# A nanobody against a carrier domain from Amycolatopsis pithecellobii

The target was a carrier domain-containing protein from Amycolatopsis pithecellobii, and the sequence used may represent one domain of it.

Target sequence: MVNQTKQISEADAIRSWLRQQISQHTDRSLDLLENDVPLSSYGMDSISAISLAVEIEERYGLELDTDTLWEYRTIDRLVQLLTTLTPA

Starting nanobody: QVQLVESGGGLVQAGGSLRLSCAASGNIGKYYVMGWYRQTPGSQRELVATIARRGGRFAGNTNYVDSVKGRFTISGDNAKNTVYLQMSSLKPEDTAVYYCNLKLPSYDTVEVYDYWGQGTQVTVSS

The site lay in the target's C-terminal portion. It combined a loop from G61 to D65, helical stretches bearing E71, Y72, R77, L81 and L85, and the tail around P87. Numbering is sequential along each chain. All structures and binding outcomes here were predicted from models of the complex, and none was measured.

At the start, binder Y31 in CDR1 lay against target L62, T68, L81 and L85. Binder R54 in CDR2 hydrogen-bonded to the target's backbone, while CDR3 ran along target R77, Q80, L81 and T84. Each new design was made from the best so far, called the working design.

## CDR1 and CDR2 around target L85

The first design combined Y32V and R54K, and computed binding was essentially unchanged. Valine at 32 only grazed target L85, as tyrosine had. Lysine, long and positive like arginine, kept the packing against target L62 and L85 and the hydrogen bonds to the Y60 and E63 backbone, though not to L85. The starting sequence remained the working design.

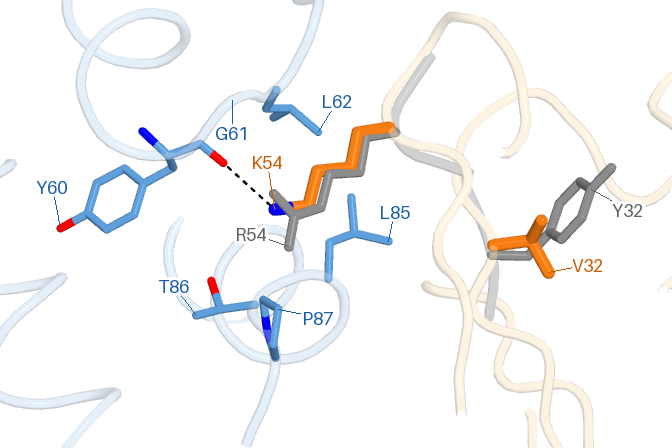
Binder R54K and Y32V near target Y60, L62 and L85, with old side chains in gray, new ones in orange and target residues in blue. Each close-up shows one of several predicted models, with close polar atoms joined by dashes; the text follows the consensus of the predictions, so the two can differ.

With K30P and Y32G, the predicted effect was negative. Binder K30 and Y32 had only brushed target D65 and L85, respectively, and the variant could not be placed reliably, so contacts did not explain the loss. Proline restricts a backbone and glycine loosens it, so either might have disturbed CDR1. Neither was kept.

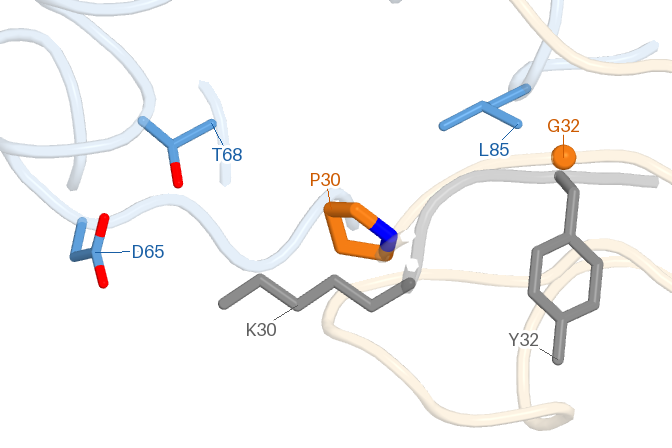
Binder K30P and Y32G, laid onto the earlier design's pose, with target D65, T68 and L85.

Pairing R54V with P105F in CDR3 made the modelled interaction weaker, and the pair was dropped. No dependable pose emerged. Valine could not have supplied arginine's side-chain hydrogen bonds, and phenylalanine may have been too bulky where binder P105 had rested on target L81 and T84.

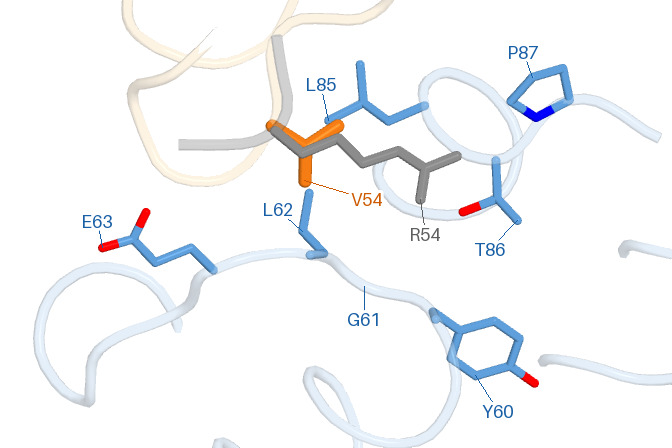
Binder R54V, superimposed on the earlier pose, beside target Y60 to E63 and L85 to P87.

## CDR3 beside target E71, Y72 and R77

The replacements Y107R and D108E came next, and computed binding went up. Binder Y107 had made little contact, whereas arginine lay against target E71 and Y72, formed a salt bridge with E71 and hydrogen-bonded through its backbone to R77. Binder E108 retained the aspartate's backbone bond to target R77, while binder T109 and V112 lost their contacts with target Q80 and T84. The new contacts suggested that position 107 mattered more, although it was not changed alone. Both replacements entered the working design.

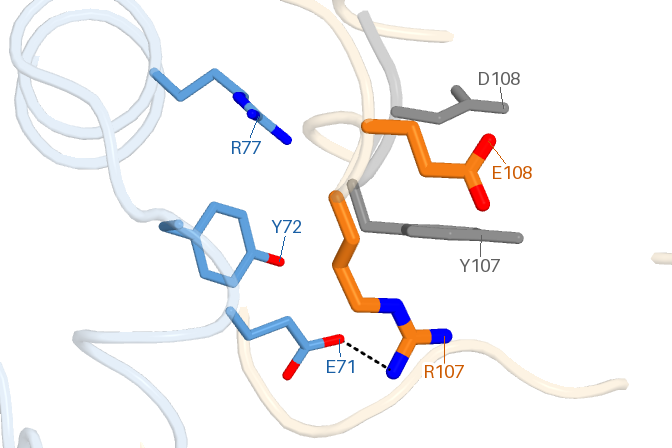
Binder Y107R and D108E with target E71, Y72 and R77.

A design carrying Y32G and T109V was far less likely to bind, by the model, and was set aside. Binder Y32 and T109 had been marginal to target L85 and R77, and the variant had no trustworthy placement. Glycine at 32 had now appeared in two unfavorable pairs while valine had been tolerated, hinting that CDR1 needed a side chain there to hold its shape.

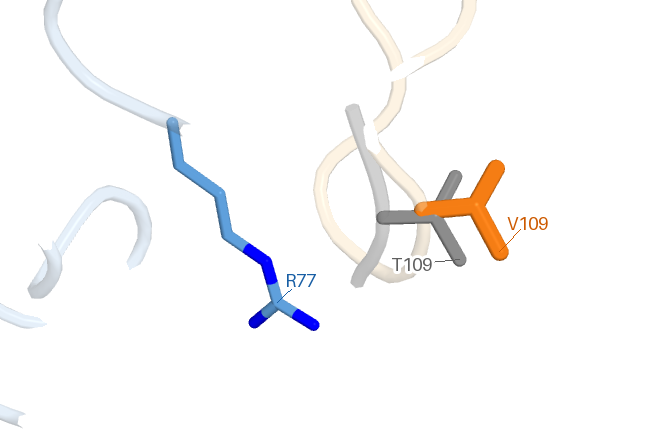
Binder T109V next to target R77.

## The target's G61 to D65 loop and nearby leucines

When V33I was combined with R54L, computed binding went down sharply, and the working design stood. Binder V33 had packed against target T84 and L85, and R54 had stretched across G61, L62 and L85 to bond with the Y60 backbone. The new arrangement was uncertain. Leucine, like valine before it, removed the polar group at 54, a plausible cause that the pairing left unproven.

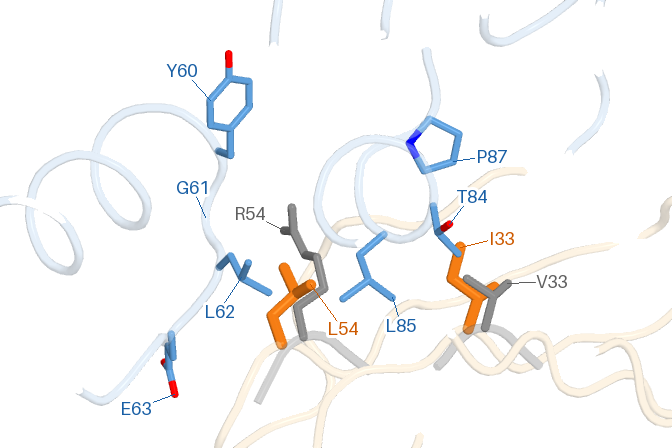
Binder R54L and V33I with target Y60 to E63, T84, L85 and P87.

For Y31D with E108Y, the predicted effect was strongly negative, and both were discarded. The model settled on no clear pose. Aspartate would have put a charge where the Y31 ring had met target L62, L81 and L85, and burying charge among leucines is usually costly. Binder E108 had bonded to target R77 through its backbone, so the share of E108Y was hard to judge.

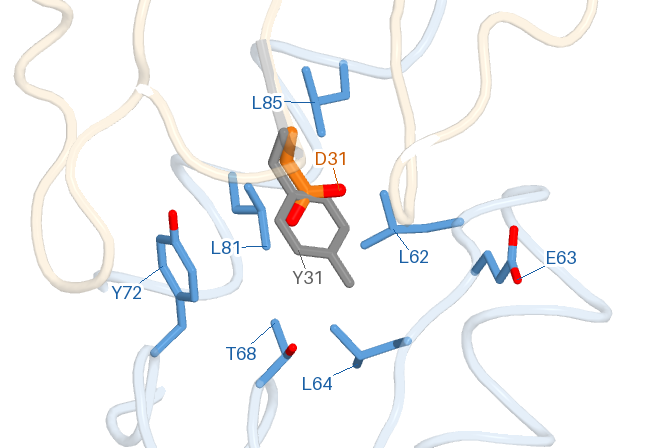
Binder Y31D, overlaid on the earlier pose, among target L62, T68, L81 and L85.

The next design introduced R54S and G55V, and the modelled interaction got stronger. Serine gave up arginine's packing and its bond to target Y60, and hydrogen-bonded to the E63 backbone. Valine lay against target E63 and L64, where glycine had offered almost nothing. In CDR1, binder K30 gained a salt bridge to target E71, and binder Y31 shifted from L62 and E63 toward L64 and D65. A small polar residue beside a hydrophobic one apparently suited this loop, and both were carried forward.

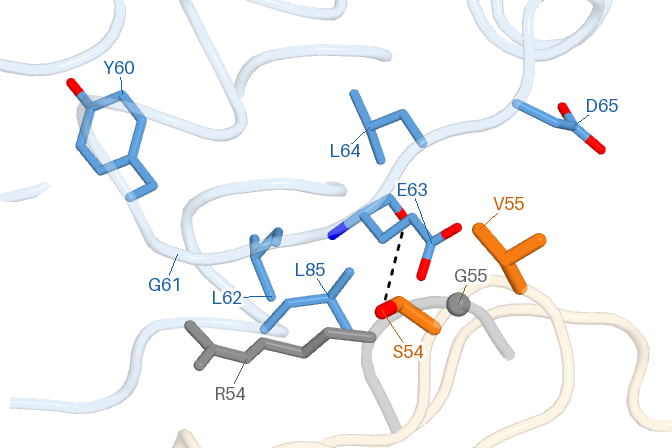
Binder R54S and G55V along target Y60 to D65, with L85.

## Target Y72 and the tail at P87

On its own, R107P raised computed binding and joined the working design. By then binder R107 no longer formed its salt bridge, and proline preserved what remained, the packing on target Y72 and the backbone bond to R77. Binder E108 lost its own bond to R77, so the contacts did not account for the gain. Proline may have helped by holding CDR3 in a suitable shape.

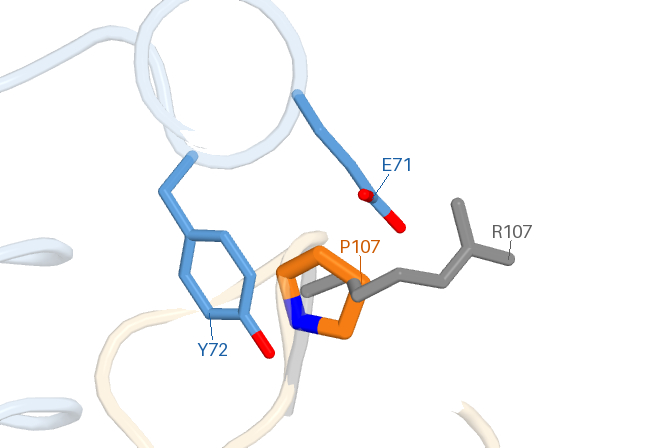
Binder R107P beside target E71 and Y72.

With V33I and L104I, the nanobody was more likely to bind, by the model, and both were retained. Isoleucine at 33 stayed on target L85 and exchanged T84 for P87, while framework N63 of the binder lost its contact with P87. Binder position 104 had no persistent target contact before or after. A better hydrophobic fit near the tail was one possible reason, and an internal effect on CDR3 another.

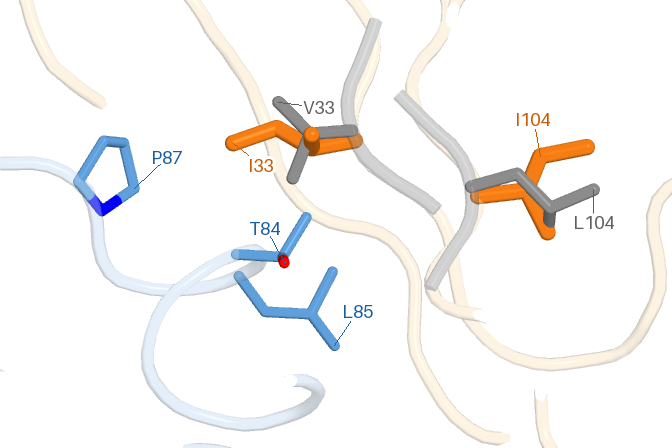
Binder V33I and L104I with target T84, L85 and P87.

## CDR2 and CDR1 between target L62 and L81

The single replacement S54T left computed binding about level. Threonine kept the hydrogen bond to the target E63 backbone and added packing against L62, to no evident advantage. The hydroxyl common to both residues seemed sufficient, and serine stayed.

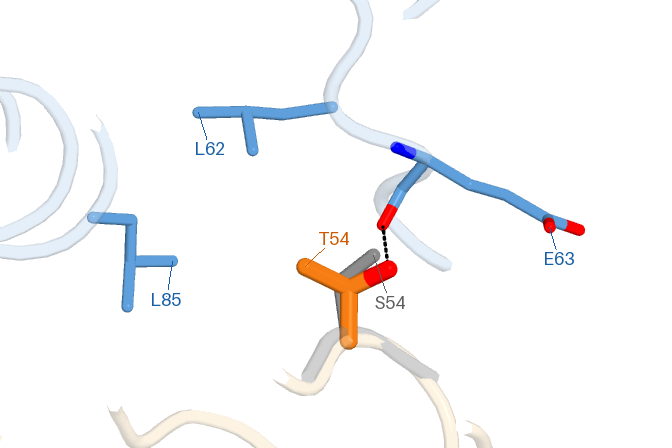
Binder S54T near target L62, E63 and L85.

Together, Y31T and R53G weakened the modelled interaction and were not adopted. Binder Y31 had spanned target L64, T68, Y72, L81 and L85, with hydrogen bonds to T68 and the D65 backbone, whereas threonine reached only L81. Position 53 hardly met the target in either form. Binder K30 also lost its salt bridge and A52 its packing on target L85, and new contacts at target T84 and P87 evidently did not compensate.

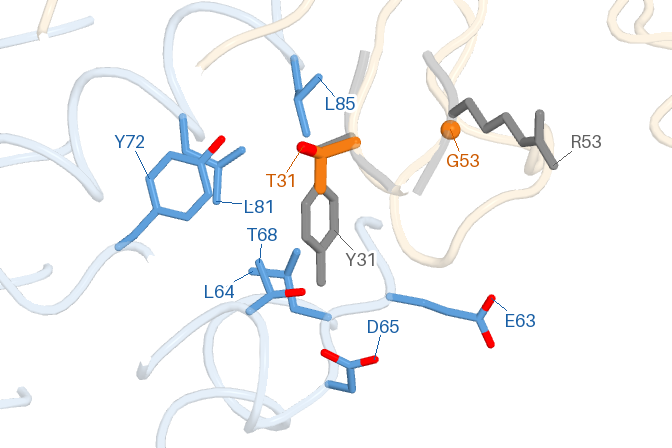
Binder Y31T and R53G with target L64, D65, T68, Y72, L81 and L85.

## Along the target's C-terminal helix

With P107Y and V110P, computed binding went down, so the working design was unchanged. Tyrosine packed against target E71 and Y72 but lacked the backbone bond to R77. Binder V110 had touched target D76 and bonded through its backbone to Q80; proline, which has no amide hydrogen, simply rested on R77. Binder T109 picked up a bond to R77, but the original backbone pairing was probably the better fit.

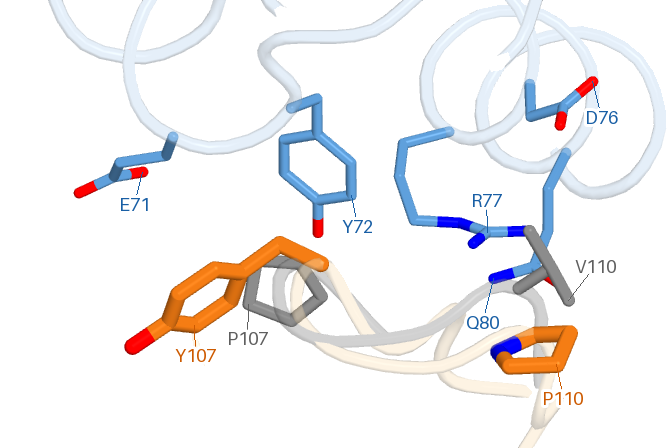
Binder P107Y and V110P with target E71, Y72, D76, R77 and Q80.

The predicted effect of A52E alone was strongly negative, and alanine was kept. Its methyl group in CDR2 had sat against target L85. Glutamate made only glancing contact with target G61, L62 and L85, and binder N61 lost its bond to the target Y60 backbone. This snug, nonpolar spot appeared unable to accommodate a longer, charged side chain.

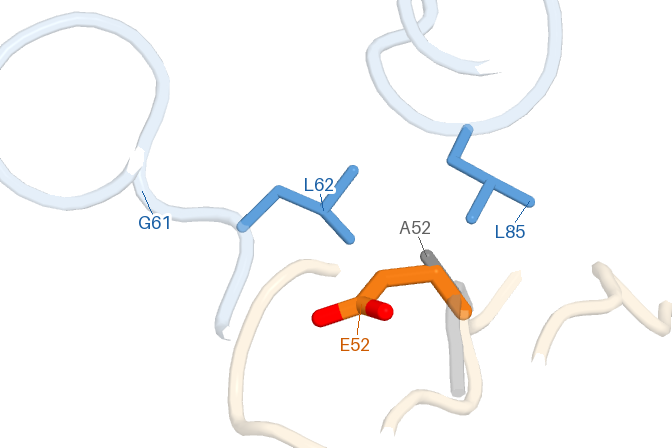
Binder A52E facing target G61, L62 and L85.

With P105G and E108L, the modelled interaction became much weaker, and neither went forward. Binder P105 had covered target L81, T84 and L85 and made a backbone bond to Y72, while E108 again had its backbone bond to R77. The variant gave no reliable pose. Glycine would have removed both the packing and the stiffness of proline, though leucine at 108 may also have contributed.

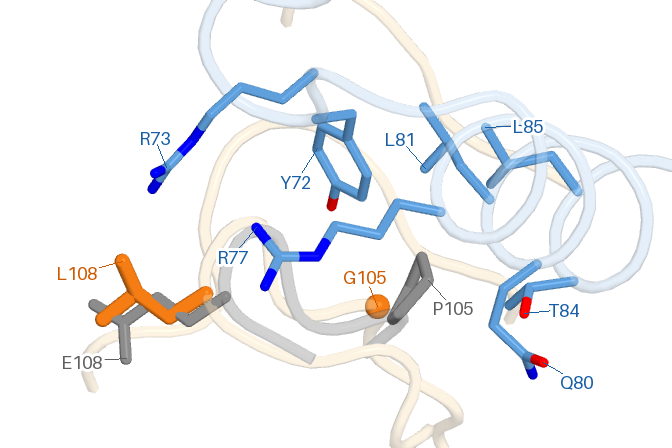
Binder P105G and E108L with target Y72, R77, L81, T84 and L85.

## CDR1 at target L81 and CDR2 at P87

For Y31L with S106N, the predicted effect was negative, and both were left out. Leucine still met target L64, T68 and L81, but lacked tyrosine's hydrogen bonds and its reach to Y72 and L85. Binder K30 lost its salt bridge to target E71, while position 106 in CDR3 stayed at the fringe of the interface. The reduced CDR1 contact was a possible cause, though it was not isolated.

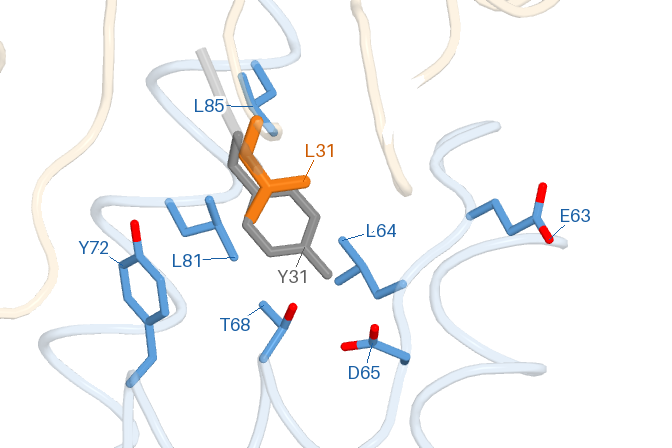
Binder Y31L among target L64, T68, Y72, L81 and L85.

A design with Y31N and T50V was more likely to bind, by the model, and became the working design. Asparagine kept only target L81 from tyrosine's broad footprint, and binder K30 lost its salt bridge to target E71. Valine at 50 packed against target P87, which threonine had scarcely reached, and binder N63 regained contact there. Better packing at the tail may have outweighed the losses in CDR1, but the two replacements were not separated.

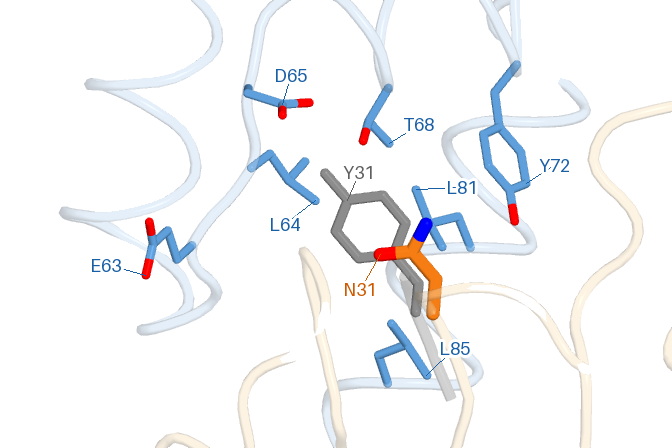
Binder Y31N with target L64, D65, T68, Y72, L81 and L85.

## The whole interface

That design was the best overall, with a confidently modelled interface and computed binding far above the start. It carried Y31N, V33I, T50V, R54S, G55V, L104I, Y107P and D108E.

Final nanobody: QVQLVESGGGLVQAGGSLRLSCAASGNIGKNYIMGWYRQTPGSQRELVAVIARSVGRFAGNTNYVDSVKGRFTISGDNAKNTVYLQMSSLKPEDTAVYYCNLKIPSPETVEVYDYWGQGTQVTVSS

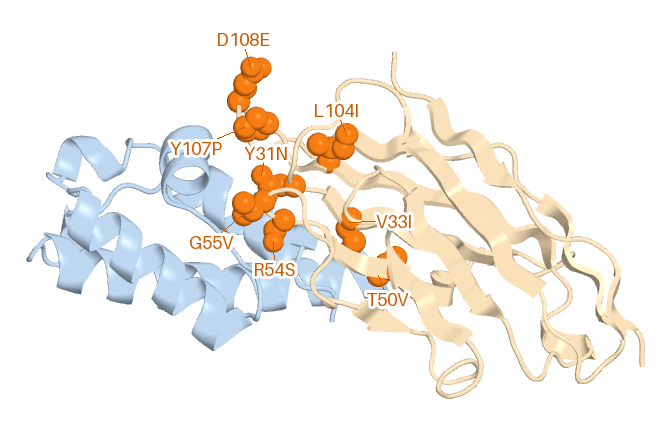
The final complex, with the target in pale blue, the binder in pale orange and side chains that differ from the start as orange spheres.

The predictions favored compact nonpolar side chains over target L81, L85 and P87, supplied by binder P105, A52, I33 and V50. At the target loop around E63, they favored a hydrogen-bond donor at binder 54, with serine or threonine sufficing beside V55. In CDR3 they favored proline at 107 against target Y72, with backbone bonds from binder 107 and 110 to target R77 and Q80. Binder position 31 was less clear, since tyrosine and asparagine both appeared in favored designs, while aspartate, threonine and leucine came only in unfavorable pairs.

The clearest thing to avoid, by the model, was glutamate at binder 52. Paired replacements also argued, less firmly, against valine or leucine at 54, glycine at 32 or 105, and proline at 110.